Scientist: The target is a redoxin domain-containing protein from Paenibacillus.

Target sequence: MKNVENGQKIGELIPDKSYITQHNTTLNLRAIRKRKVLFFISLHCVRCIDLLPEIKKVREPNTEILLFSSADQEDLQELDHFFQQKISIVSLSREQAKLDFQVYDYPFCVVADTSHCIYSKGAAYNAVDVMELIHHRGGSKFLKMFGKRI

Starting minibinder: MKEEIIREFAGKVKNFLDLLRLVAYIFEHVPDDEEFEEIIFQLKINNMTEEQTVKLVRYIKKGIEERKQ

This is the structural model for those sequences.
Amino acid sequence: MKNVENGQKIGELIPDKSYITQHNTTLNLRAIRKRKVLFFISLHCVRCIDLLPEIKKVREPNTEILLFSSADQEDLQELDHFFQQKISIVSLSREQAKLDFQVYDYPFCVVADTSHCIYSKGAAYNAVDVMELIHHRGGSKFLKMFGKRI
Amino acid sequence: MKEEIIREFAGKVKNFLDLLRLVAYIFEHVPDDEEFEEIIFQLKINNMTEEQTVKLVRYIKKGIEERKQ
């Protein structure tokens, strides 16, 4: 059995692509100069549905929350209402999520820094999981490379 | 499985999130054939409104399409 890693690899850049939001406006991911937290959900996944109210709890300064849903464009309005129009929501088919983000399994969370570099990813089922992904403590490889040993 | 779904959800779908959870639960626990139609019928006669039923049917159809991807 071949195991496929879910999501782009840590260290990769998020796609240089634009998407159409629930308001039919253009969203360019690489124009966002904040930390980006990307959620990938399906409306046909119980854990995804249970994650929705948990996403509402996430509070983090200098952070943009983006929801990519496999639902069709016309189905996004009720989601938009649930989130009180506070986040961007994009209709993204499962096939397009595989192509653009290498996401195969839902729910999933990808975290990229202000330079669009993915530094954290994983399955997230509640707000605690999300905050752990945002505050990932993998240590700076740059600091280890230069060595503070004198 | 049908009895469990009806027991858990009949008369308990009050809002959008409840409806979404019902749809998702069906897709995770029920084979994707004629059983969907019987489940929808049983939920309708157990206190779902016509409007809720129309949305349920629509989301079931969307899930069938998504499963093909």

All structures and outcomes here are computed, not measured, so real binding may differ.

The first trial is Q69I, at the binder's C-terminus. What happens?

Colleague: It scores far below the starting design, which remains the reference. Glutamine hydrogen-bonds to the backbone of target R94, whereas isoleucine has no polar group to offer and finds no lasting contact. That loss may contribute, though it hardly explains so large a drop.

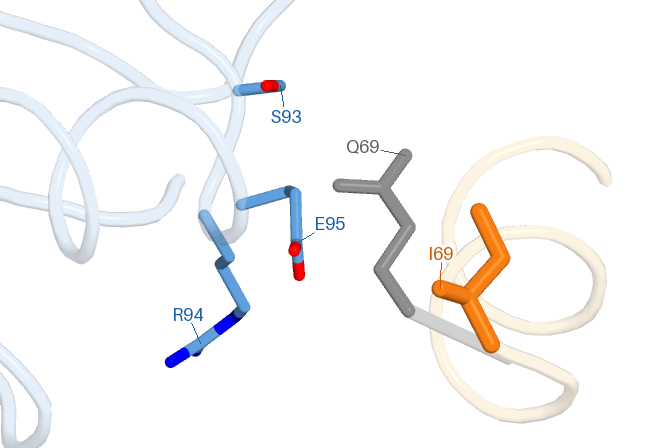
Q69I beside target S93, R94 and E95, with the old side chain gray, the new one orange and target residues blue. The close-ups each come from a single predicted structure, whose polar contacts are dashed; the text goes by what most predictions agree on, which may be fewer bonds.

Scientist: How about R7K+F27L+D33V+Y59L?

Colleague: It ranks worse. Binder positions 7 and 33 lie outside the interface, and L27 meets target H44 as phenylalanine did. L59 keeps the backbone hydrogen bond to H44 but lacks tyrosine's hydroxyl for bonding to target E78. The binder's A24 and E28 also lose contacts along target H44 to V46. No single replacement can be blamed.

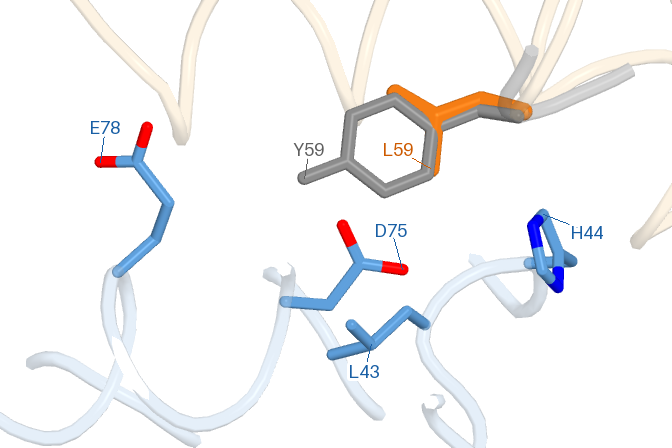
Y59L with target L43, H44, D75 and E78.

Scientist: And L20M+K62Y+E66L+Q69E?

Colleague: This underperforms badly in silico, with no reliable placement of the binder. In the reference, binder K62 forms salt bridges with target D72 and E74, while binder E66 pairs with target R94 and hydrogen-bonds to S42 and S70. Removing both charges plausibly undoes this polar patch, although the other replacements may matter too.

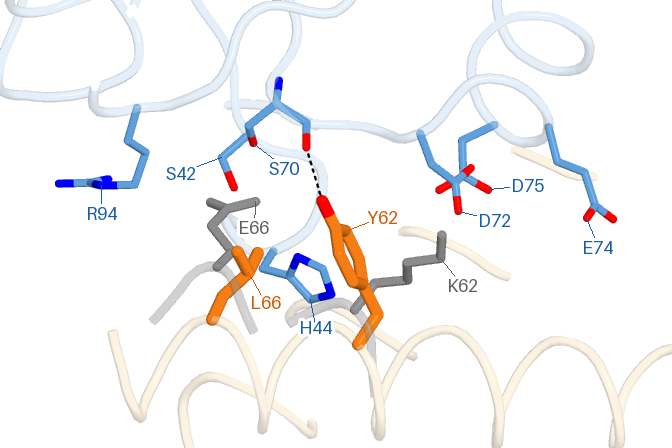
K62Y and E66L amid target S42, S70, D72, E74 and R94.

Scientist: What does F16L+L20A+E28R+E66K do?

Colleague: It ranks far worse, and the model cannot settle on a binding mode. It shrinks the binder side chains that cover target L79, L43 and I49, and reverses two charges. A lysine at 66 would face the positive target R94, so repulsion and lost hydrophobic contact are both candidate causes.

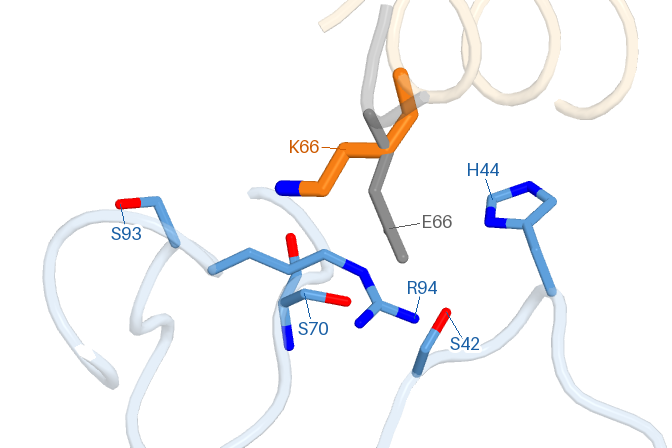
E66K laid onto the earlier design's pose, near target S42, S70 and R94.

Scientist: What about V23S alone, in helix 2?

Colleague: The modelled interface improves, making this the new reference. Valine only grazes target H44, and serine makes no persistent contact. Elsewhere, binder Y25 now meets target V46, binder E66 rests against H44, and binder Y59 switches its hydrogen bond from target E78 to D75, while some other polar contacts disappear. The benefit may come indirectly, from how the helices settle.

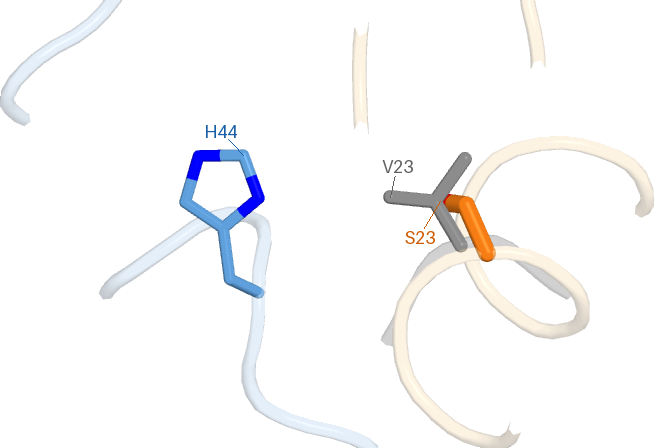
V23S next to target H44.

Scientist: How does F41E+Y59L compare?

Colleague: It scores level with the reference, so neither replacement is kept. Binder position 41 stays clear of the target. L59 gives up tyrosine's contacts with target D75 but retains the backbone bond to H44, which suggests that the hydroxyl is dispensable here.

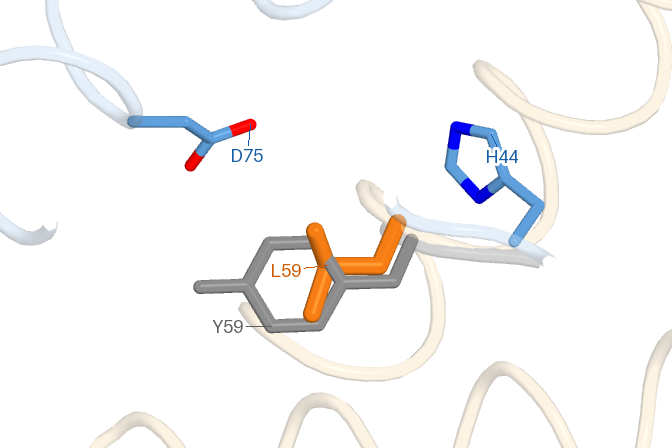
Y59L with target H44 and D75.

Scientist: Next is F27L+N47G, in helix 2 and a loop.

Colleague: The pair outperforms the reference in silico and takes its place. The smaller L27 only brushes target H44, and binder position 47 is away from the target. Binder Y59 and Q69 even lose their hydrogen bonds to target D75 and R94, so the contacts don't explain the gain. Glycine may suit the loop, but its effect isn't isolated.

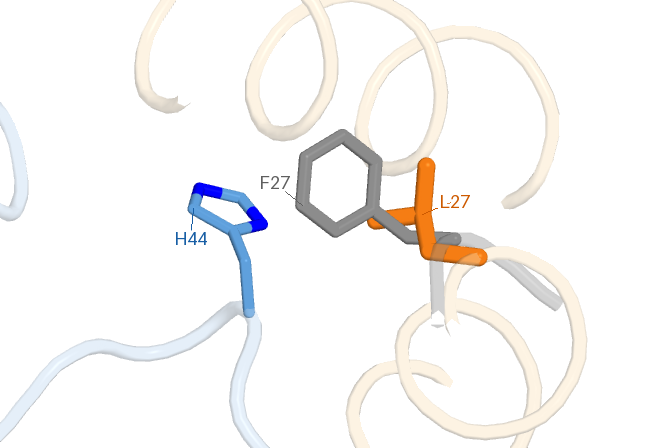
F27L beside target H44.

Scientist: What comes of L20A+R21T, neighbors in helix 2?

Colleague: They are expected to hurt. Alanine still touches target I49 but no longer reaches L43. Arginine lay along target V46, I49 and D50, forming a salt bridge with D50, whereas threonine just skims I49. Both new side chains are probably too short to cover this largely hydrophobic patch.

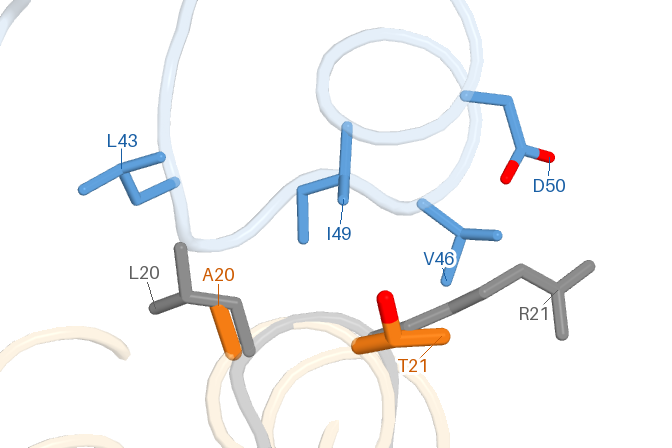
L20A and R21T facing target L43, V46, I49 and D50.

Scientist: And F16L+R21Y+E28A+Q69E?

Colleague: That scores below the reference. L16 keeps target E78 but loses L79, Y21 covers target V46 and I49 without engaging D50, and A28 lets go of V46. E69 hydrogen-bonds to the backbone of target R94, and other polar contacts appear, but these apparently don't make up for the thinner coverage.

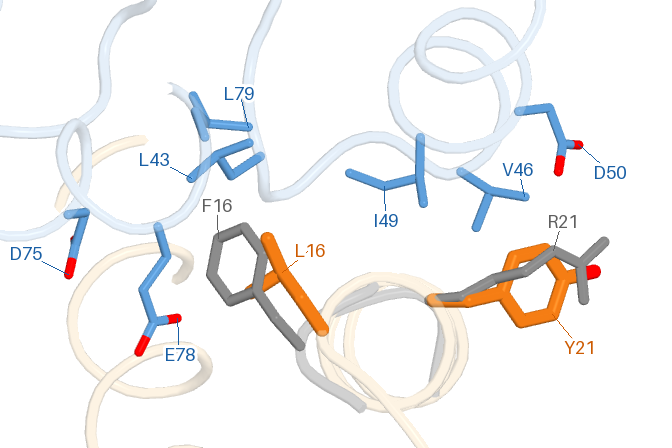
R21Y and F16L with target V46, I49, D50, E78 and L79.

Scientist: How does L17I+F36K+Y59L+K62Q fare?

Colleague: It ranks better, and all four replacements enter the reference. I17 stays against target F82 while leaving L52 and P53. Q62 trades salt bridges with target D72 and D75 for a hydrogen bond to D72. L59 keeps its backbone bond to target H44, and K36 is outside the interface. Meanwhile, binder F16 gains contact with target D75, L27 sits more firmly on H44, and binder K55 pairs with target E78. The credit belongs to the combination.

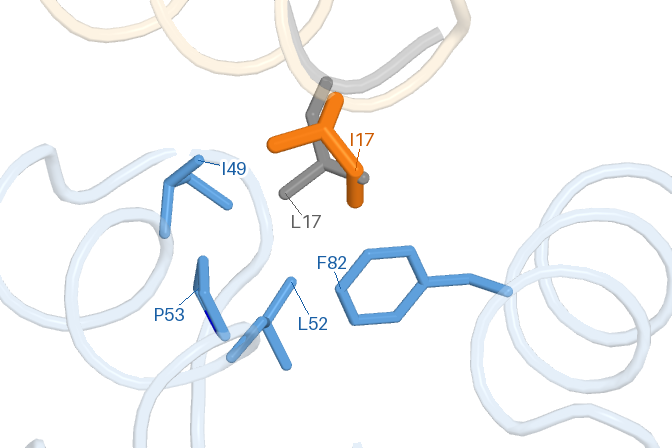
L17I near target I49, L52, P53 and F82.

Scientist: What about I6V+I60L, in helices 1 and 4?

Colleague: The ranking is essentially unchanged, and the reference stays. Both are conservative hydrophobic swaps, and neither position engages the target before or after.

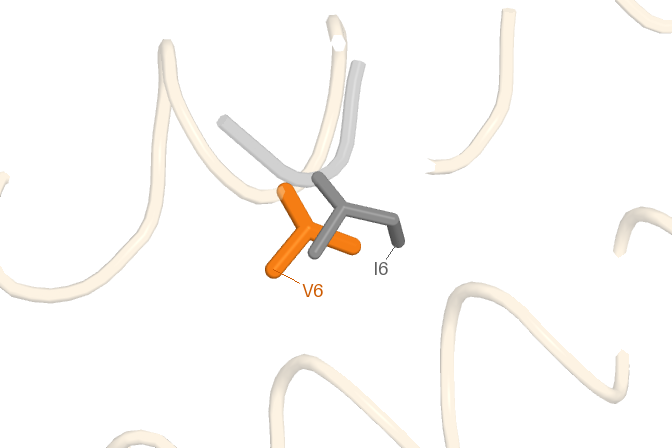
I6V, with no target residue close enough to be drawn.

Scientist: What is the result for A24L+Y25M+L59I+Q69T?

Colleague: The modelled interface deteriorates sharply. Binder A24 nestles against target H44, C45 and V46, but leucine keeps only V46. M25 loses tyrosine's contact with V46, I59 lacks the backbone bond to H44, and T69 falls out of contact. Binder R21 and L27 lose their hold too. Crowding at 24 could be displacing helix 2, though this trial cannot separate the causes.

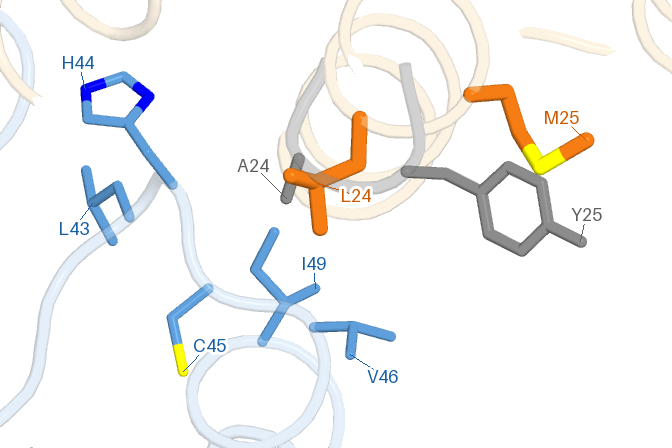
A24L and Y25M along target H44, C45 and V46.

Scientist: And A24M by itself?

Colleague: It ranks worse. Methionine touches target H44 and V46 and reaches I49, but loses C45. Binder R21 also pulls away from target I49 and D50, as it did alongside L24, and binder Y25 leaves V46. I infer that a small residue at 24 lets the helix lie close to the target.

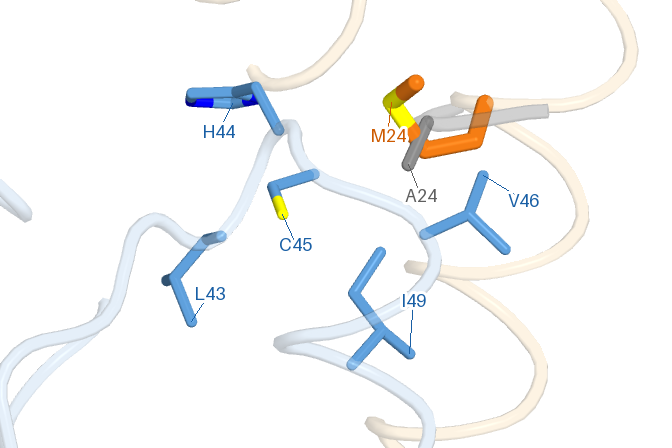
A24M against target H44, C45, V46 and I49.

Scientist: What happens with I17L+L27Q+E28I+L59Y?

Colleague: It scores far below the reference and yields no dependable bound arrangement. L17 and Y59 both occur in earlier references, so suspicion leans toward the other two. Q27 puts a polar group where leucine meets target H44, and I28 cannot accept glutamate's hydrogen bond from the backbone of target V46.

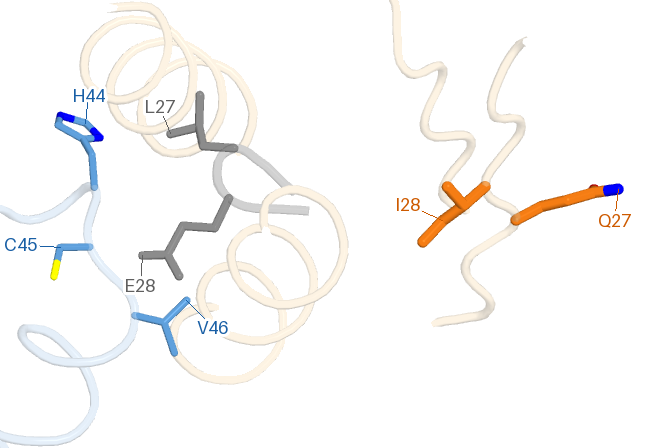
E28I and L27Q laid onto the earlier design's pose, by target H44, C45 and V46.

Scientist: How about R21F+R67K?

Colleague: It ranks about the same and isn't carried forward. F21 gives up the salt bridge with target D50 but lies across V46, I49 and D50. K67 loses arginine's faint contact with target H44, and binder Y25 and E28 loosen on V46. Coverage at 21 may be able to stand in for charge.

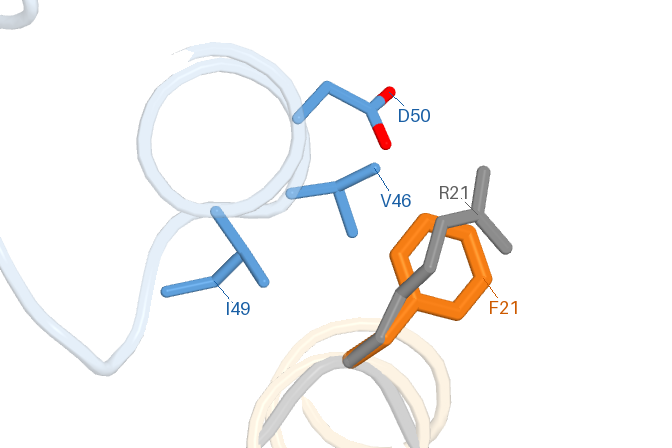
R21F over target V46, I49 and D50.

Scientist: And L27D+R58M+G63S+E66K?

Colleague: This is expected to hurt a great deal. D27 loses target H44, and neutral M58 forfeits the salt bridges to target D72 and D75. S63 gains closer contact with H44. K66 still touches H44 and bonds to target S70, but loses S42 and R94. Poorer charge matching is a likely contributor.

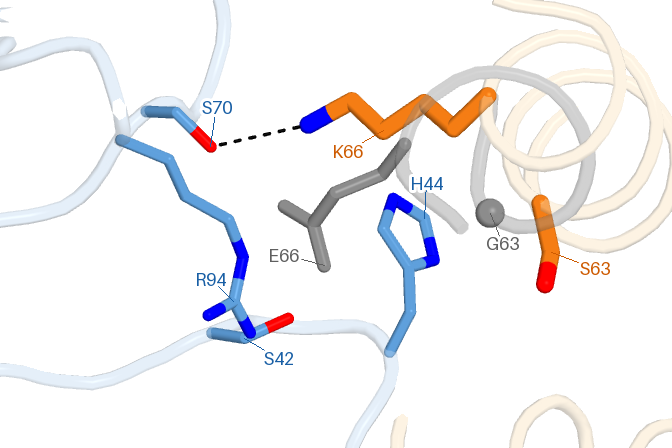
E66K and G63S among target S42, H44, S70 and R94.

Scientist: Which design comes out best overall?

Colleague: The one carrying L17I+V23S+F27L+F36K+N47G+Y59L+K62Q. It scores far above the start, with a confidently predicted interface.

Final sequence: MKEEIIREFAGKVKNFIDLLRLSAYILEHVPDDEEKEEIIFQLKINGMTEEQTVKLVRLIKQGIEERKQ

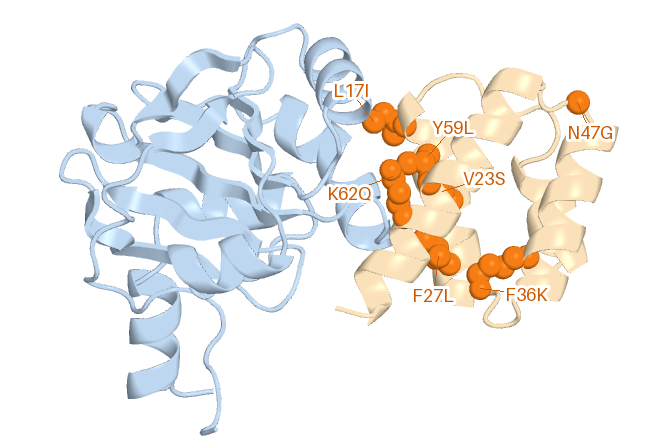
The final complex, with the target pale blue, the binder pale orange and side chains that differ from the start as orange spheres.

Scientist: So what does this target want from a binder?

Colleague: On binder helix 2, the predictions favor substantial hydrophobic side chains: F16 against target E78 and L79, I17 against F82, L20 against L43 and I49, and L27 against H44. Position 21 seems to need reach across target I49 and D50, from arginine or phenylalanine. Binder A24 should stay small beside target H44 to V46, with Y25 touching V46 and E28 bonding to its backbone. Serine is preferred to valine at 23.

On helix 4, they favor complementary polar groups: binder K55 and R58 facing target E78, D75 and D72, Q62 bonding to D72, and E66 engaging S42, S70 and R94. Binder position 59 bonds to target H44 through its backbone, with either leucine or tyrosine.

The predictions argue against methionine at 24 and isoleucine at 69, each tested alone. Leucine at 24, short side chains at 20 and 21, polar ones at 27 and loss of the acid at 66 also look unfavorable, though that evidence comes only from combined replacements.